Reshaping a minibinder against a Chloroflexota single-stranded DNA-binding protein

The surface that the binder covers on this single-stranded DNA-binding protein from Chloroflexota is made mostly of β-strands, with neighbouring loops and the C-terminal tail at its edge. It mixes aromatic side chains with acidic and basic ones, and the 72-residue binder lays two helices across it. All structures and binding outcomes described here are computed predictions, and none comes from an experiment.

Target sequence: MLEVQLIGNLGQDPEARYTAEGALVVSFPVAATRRWTDRDGQKHEETTWVDVTTWGGLAEVCHQHLTKGRQVFVRGRPEVRAFTRKNGELGAALRVTAEEVIFLGGKPGEKGVQAEAAGEAAPTSADDIPF

Starting binder sequence: SDDLEELYYELLELFVDYMEAMVARYRRAREAARRGGEEGRRRRRELEEAEEADRAFFRLYYAMMDFLEARL

Predicted starting complex, target first:
């Protein structure tokens, strides 16, 4: 068994589609940003993109409640695909099939899209973008 | 086939490149928003203008990857 856990923010609204067998699949990119200060006091920032895929009931919940910028915890099975970029450098894509997604942020007791989304104003600025 | 596999890896590279460009665009907009003024308004317009293209890219990307993975 190989499993990963990550905390990050959605880079785009989840995309929903169905397999030929009729199963719901929902996918979305998540940005996990690492920040640190080195011994010289210089600040650093590194963002890792993860392609998250969800299935079934979890997919329904994610599609209904998640939007671009939302912070999440994701636990699931990773796949890494390495490739050579056009410039000759190595690249890699990290994909995760989620077993658990927890919606972080928001007020205590706040309900998801089912209870509040219809009445809320859209995000108004780049300040709503997590990076 | 070799053609489909090649396309699969080309799409992976495109995904990574697109995400890197999007992160850079958002970072510039955030920095400019802190300073305000015309540059802040310009960078915000760039984000708004890109929203439809960003959604279309991910919709197409996920559809294409599903298609390829079913055949590889």
């Amino acid at each position: 068994m190989l499993e990963v856990q990550l905390i990050g923010n959605l880079g785009q609204d989840p995309e929903a589609r169905y397999t030929a067998e009729g199963a719901l699949v929902v996918s979305f990119p998540v940005a996990a940003t690492r920040r640190w200060t080195d011994r010289d006091g210089q600040k650093h920032e590194e963002t890792t993109w993860v392609d998250v895929t969800t299935w079934g009931g979890l997919a329904e919940v994610c599609h209904q409640h998640l939007t671009k910028g939302r912070q999440v915890f994701v636990r699931g099975r990773p796949e890494v695909r390495a490739f050579t970029r056009k410039n000759g450098e190595l690249g890699a894509a990290l994909r995760v099939t989620a077993e658990e997604v927890i919606f972080l942020g928001g007020k205590p007791g706040e309900k998801g899209v089912q209870a509040e989304a219809a009445g809320e104003a859209a995000p108004t600025s780049a300040d709503d973008i997590p990076f | 086939s070799d053609d489909l596999e090649e396309l699969y890896y080309e799409l992976l590279e495109l995904f990574v490149d697109y995400m890197e460009a999007m992160v850079a665009r958002y970072r510039r907009a955030r920095e400019a928003a802190r300073r305000g003024g015309e540059e802040g308004r310009r960078r915000r317009r760039e984000l708004e203008e890109a929203e439809e293209a960003d959604r279309a890219f991910f919709r197409l990307y996920y559809a294409m990857m599903d298609f390829l993975e079913a055949r590889l």

Each candidate alters the binder and is compared with the baseline, the best design up to that point.

The first candidate, Y8N, is built from the starting design and is predicted to be the weaker binder. On the first helix, the tyrosine hydrogen-bonds to target R95, whereas asparagine only grazes target R81. The shorter side chain apparently cannot span the gap.

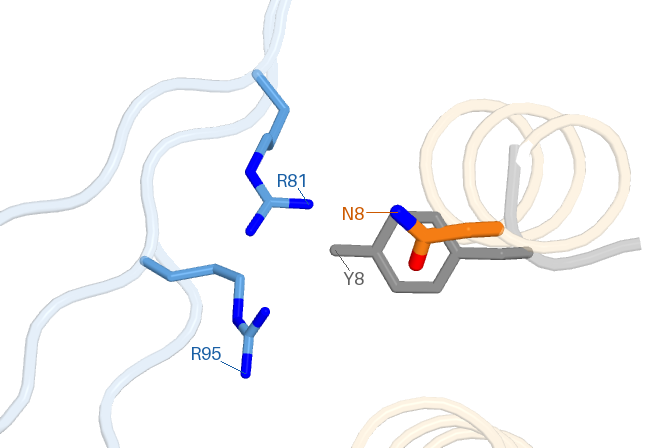
Y8N near target R81 and R95, with the old side chain gray, the new one orange and target residues blue. Throughout, dashed lines are the polar contacts of just the one model drawn; the description keeps to bonds found in a majority of the models.

The V16F candidate is predicted to bind less strongly. Like the valine, phenylalanine rests on target F83, and it also reaches target A92 and A93. Binder F15 loses its contact with target D51, however, so the added bulk may disturb neighbouring packing.

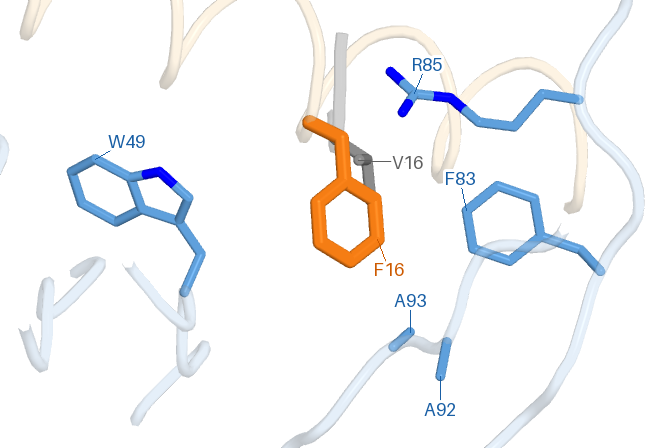
V16F among target W49, F83, R85, A92 and A93.

At the same position, V16N looks like an improvement in the prediction. Asparagine trades target F83 for packing against W49 and a hydrogen bond to the backbone of A92, while binder F15 also gains contact with W49. A compact polar group seems to suit this spot, and V16N enters the baseline.

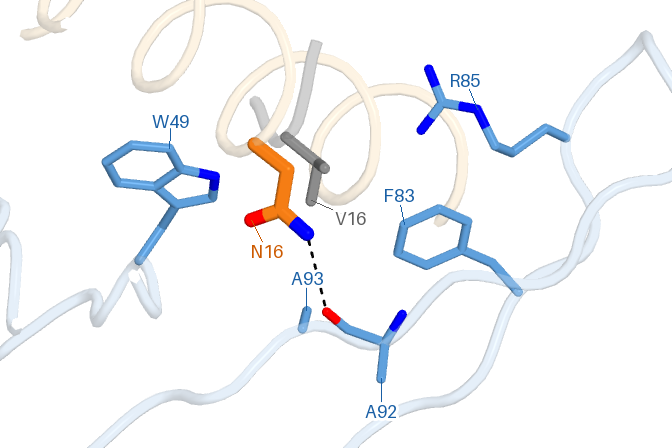
V16N among target W49, F83, R85, A92 and A93.

Applied to this baseline, F58M is predicted to disfavor binding strongly. Methionine keeps the second helix against target Q12 and P29, but binder F15 and N16 both lose target W49. The rigid ring may support packing that a flexible chain cannot.

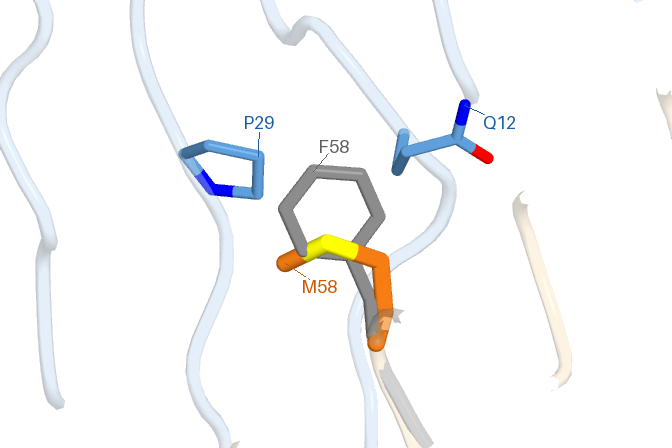
F58M beside target Q12 and P29.

The computed effect of R55D on binding is strongly negative. The arginine, on the second helix, forms a salt bridge with target D13, while aspartate merely brushes target Q12. An acid is plausibly unwelcome so near the target's D13 and E15.

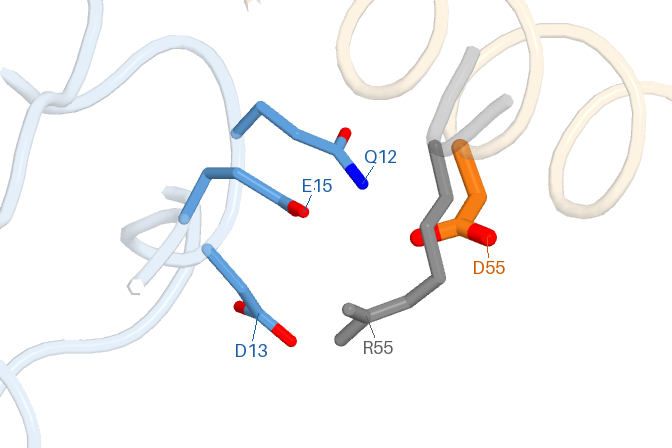
R55D near target Q12, D13 and E15.

For L12N, we would expect binding far weaker than the baseline's. Leucine lies against target R81, F83 and A93; asparagine loses R81, and binder Y8 loses its hydrogen bond to target R95. This patch probably needs a sizeable nonpolar partner.

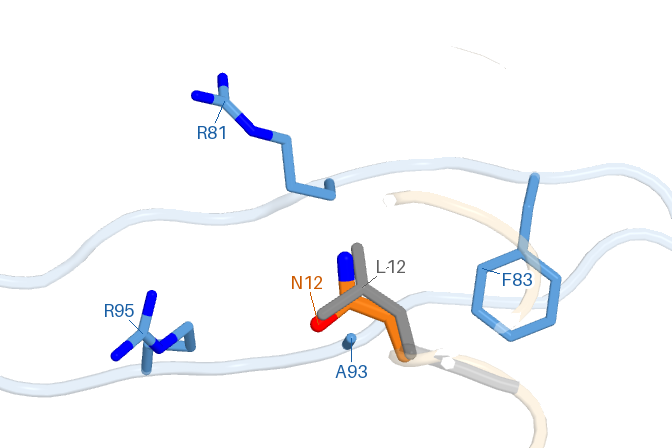
L12N among target R81, F83, A93 and R95.

The next candidate combines L47V and F67Y and is predicted to be the stronger binder. Both positions lie on the second helix, and neither touches the target consistently before or after. Binder R55 even loses its salt bridge to target D13, so the contacts do not explain the gain. Both changes join V16N in the baseline, their separate contributions unknown.

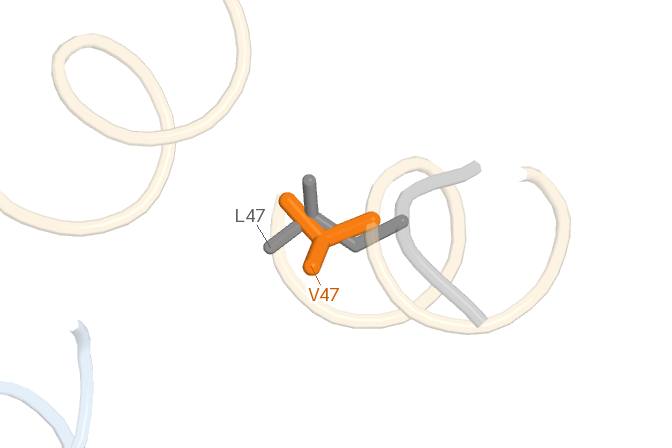
L47V, with no target residue near enough to be drawn.

The candidate with E13D and M19Y is expected to bind much less strongly. The shortened acid keeps its salt bridge to target R85 but leaves F83. Methionine 19 fits among target G11, P29, V30, A31 and W49, of which tyrosine retains only W49. A ring may fit this site poorly, although either change could be responsible.

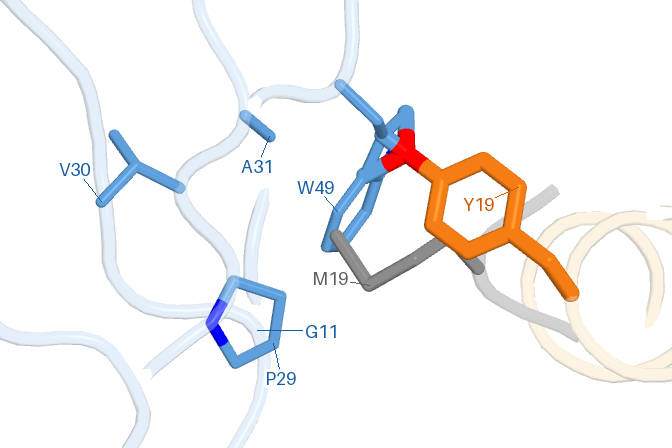
M19Y among target G11, P29, V30, A31 and W49.

F58M, now made on the updated baseline, looks like a large step backward in the prediction. Contact with target Q12 and P29 again survives, and binder F15 and N16 again lose target W49. The repetition supports the idea that the phenylalanine helps seat its neighbours.

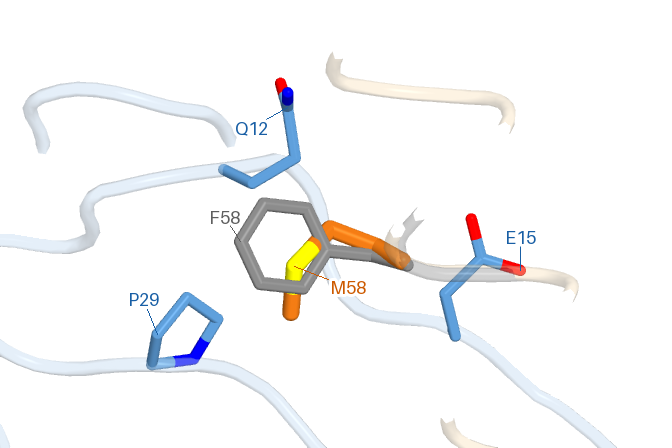
F58M near target Q12, E15 and P29.

Y62F is predicted to be roughly neutral for binding, and the baseline stays. Removing the hydroxyl costs a hydrogen bond to target D51 and contact with R17, but the ring still covers target E15, S27, F28 and D51 and adds P29. Ring packing seems to matter more here than the hydroxyl.

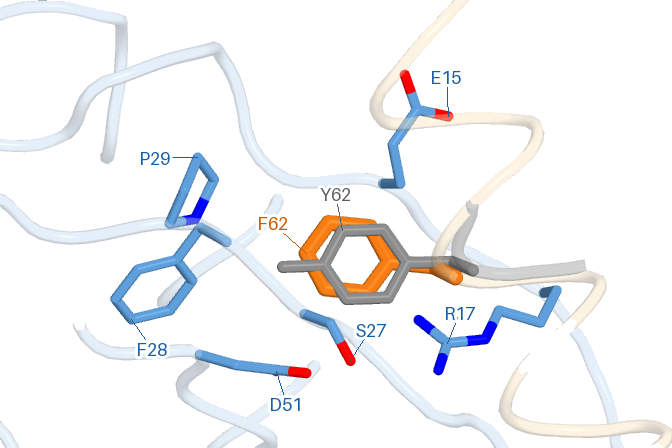
Y62F among target E15, R17, S27, F28, P29 and D51.

The modelled effect of R27E on binding is sharply negative. This first-helix arginine hydrogen-bonds to target T33 and T47 and pairs with E45, despite lying near the target's R35. Glutamate keeps contact with target F131 but loses those polar links and faces E45 with a like charge, a likely source of repulsion.

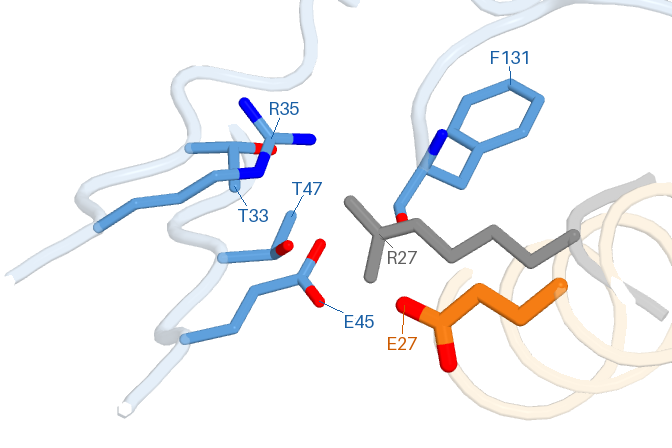
R27E near target T33, R35, E45, T47 and F131.

With E51D and R59K together, we would expect much weaker binding than the baseline's. The binder's new aspartate gains a salt bridge to target K68, while lysine 59 touches target E15 without the salt bridge that arginine makes. That loss may outweigh the gain, but the changes are not tested separately.

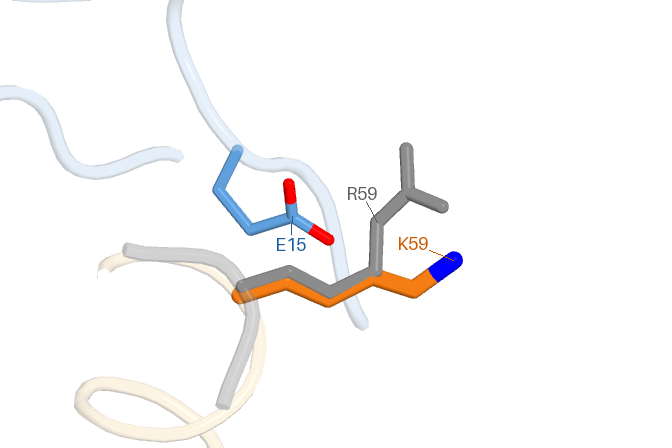
R59K beside target E15.

The candidate carrying Y26F and R44Y is predicted to be by far the weaker binder. Phenylalanine 26 lacks the tyrosine's hydrogen bond to target K68 and shifts from target F131 to P130. Tyrosine 44 reaches target I129, where arginine has no lasting contact. Either change could unsettle the fit against the tail.

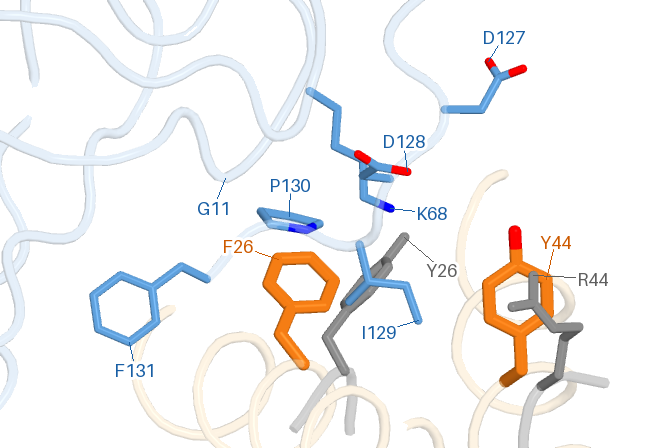
Y26F and R44Y near target K68 and the tail from D127 to F131.

The R55N candidate is predicted to bind far less strongly. In this baseline the arginine only skims target Q12, and asparagine actually hydrogen-bonds to it, so local contacts explain little. Elsewhere, binder F15 loses target V50 and binder M19 loses G11 and V30. As with R55D, removing positive charge near an acidic patch may be costly.

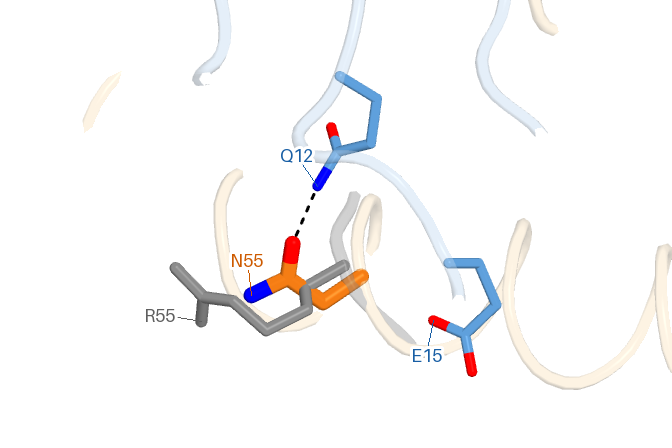
R55N near target Q12 and E15.

Together, L12T and R27V look like a major setback in the prediction. Threonine keeps only target A93 of the leucine's partners, and valine gives up the arginine's links to target T33, E45 and T47. Binder N16 also loses its bond to the backbone of target A92. Both replacements seem too short, though their effects cannot be separated.

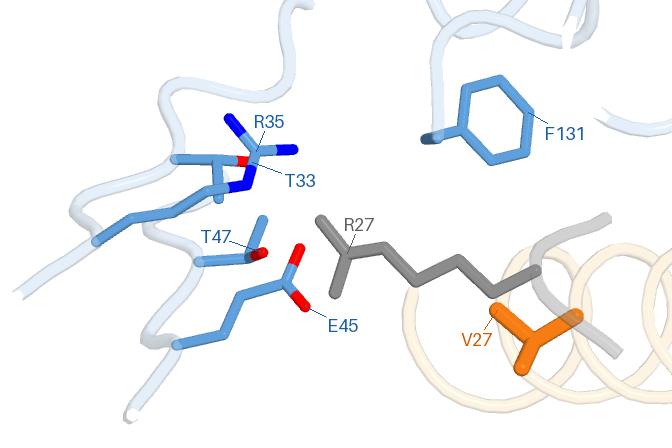
R27V near target T33, R35, E45, T47 and F131.

Applied jointly, E20A and R55K are predicted to disfavor binding. Alanine still touches target W49, and lysine, like arginine, scarcely meets target Q12. Elsewhere, binder D54 loses its salt bridge to target K68, and binder M19 loses G11 and V30. Keeping a positive charge at 55 does not preserve the baseline's standing in this pairing, and the cause is unclear.

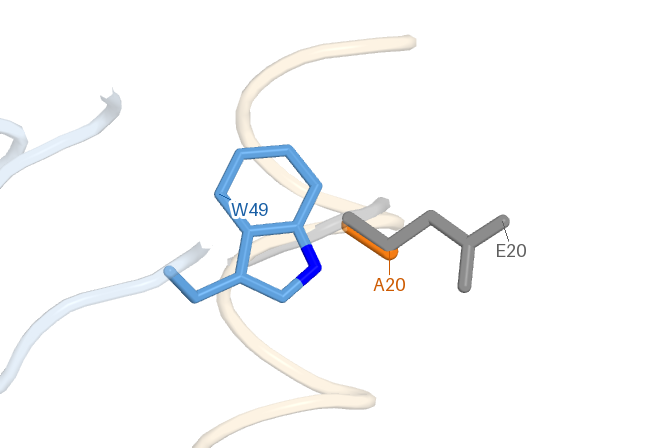
E20A beside target W49.

The computed effect of D66R on binding is negative. Late in the second helix, aspartate forms a salt bridge with target R17. Arginine still lies against R17, but presumably replaces attraction with repulsion.

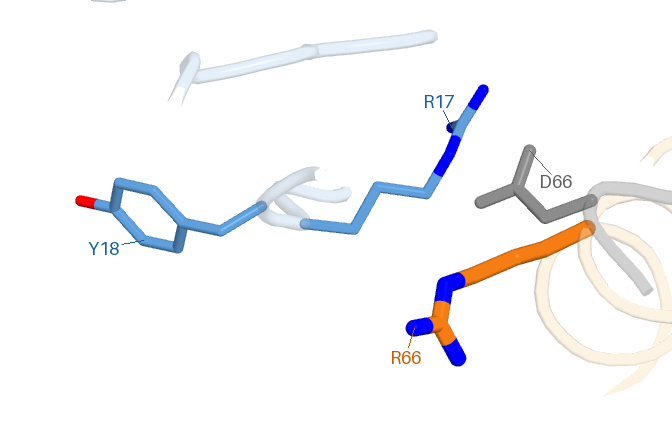
D66R near target R17 and Y18.

For F15Y with V23L, we would expect binding well below the baseline's. Phenylalanine 15 nestles against target P29, W49, V50 and D51, whereas tyrosine makes only glancing contact and loses W49. Leucine 23 keeps target W49 but exchanges F131 for T47. Either enlargement may crowd this closely packed region.

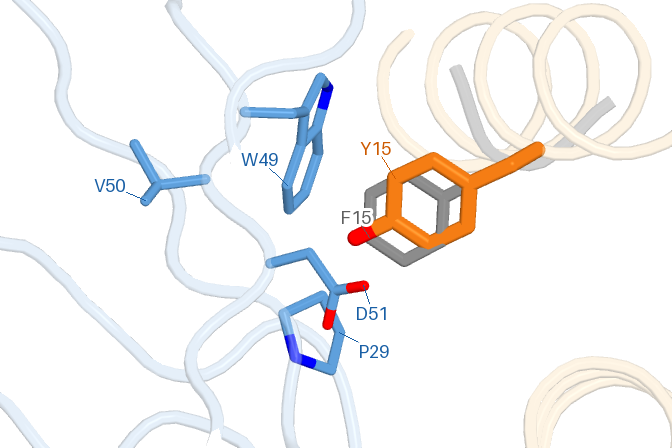
F15Y near target P29, W49, V50 and D51.

The A33S candidate is predicted to be neither stronger nor weaker, and is not carried forward. Neither residue at this first-helix position makes lasting contact with the target, which may explain the tolerance, although binder L12 loses contact with target F83.

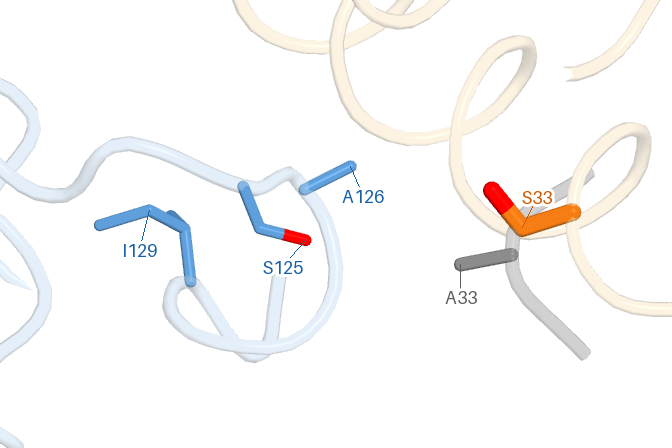
A33S near target S125, A126 and I129.

The best design overall carries V16N, L47V and F67Y. It is predicted to bind far better than the starting design, and its interface is modelled with confidence.

Final binder sequence: SDDLEELYYELLELFNDYMEAMVARYRRAREAARRGGEEGRRRRREVEEAEEADRAFFRLYYAMMDYLEARL

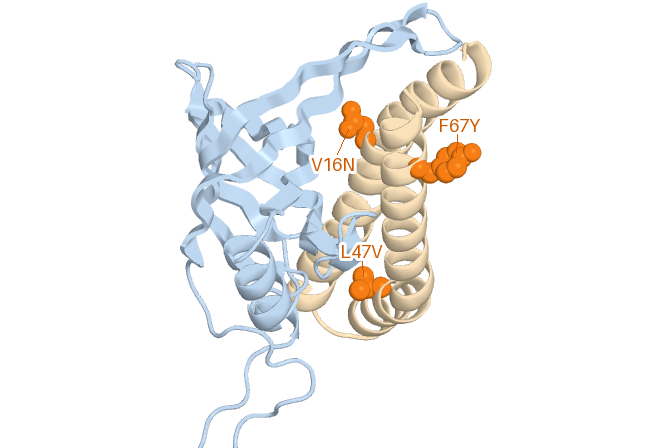
The final complex, with the target pale blue, the binder pale orange and side chains that differ from the start as orange spheres.

The predictions favor a closely fitted nonpolar centre: binder F15, M19 and V23 around target W49, L12 against target F83, and F58 against target P29. Position 16 does best with a compact polar side chain that bonds to the backbone of target A92, and position 62 accepts either tyrosine or phenylalanine. Around this centre they favor long or complementary polar groups, with binder Y8 reaching target R95, R27 meeting target T33, E45 and T47, and D66 facing target R17. Arginine is also preferred at 55, although its contacts do not fully show why. Binder Y26 near target K68 and R59 near target E15 appear worth keeping, but that evidence comes only from paired changes, as does the evidence for positions 15, 19 and 23.

The predictions argue against reversing charges at binder positions 27, 55 and 66, shortening the side chains at 8 and 12, placing a bulky ring at 16, or exchanging the ring at 58 for methionine. A new local contact is no guarantee of better predicted binding, particularly when the packing around target W49 loosens.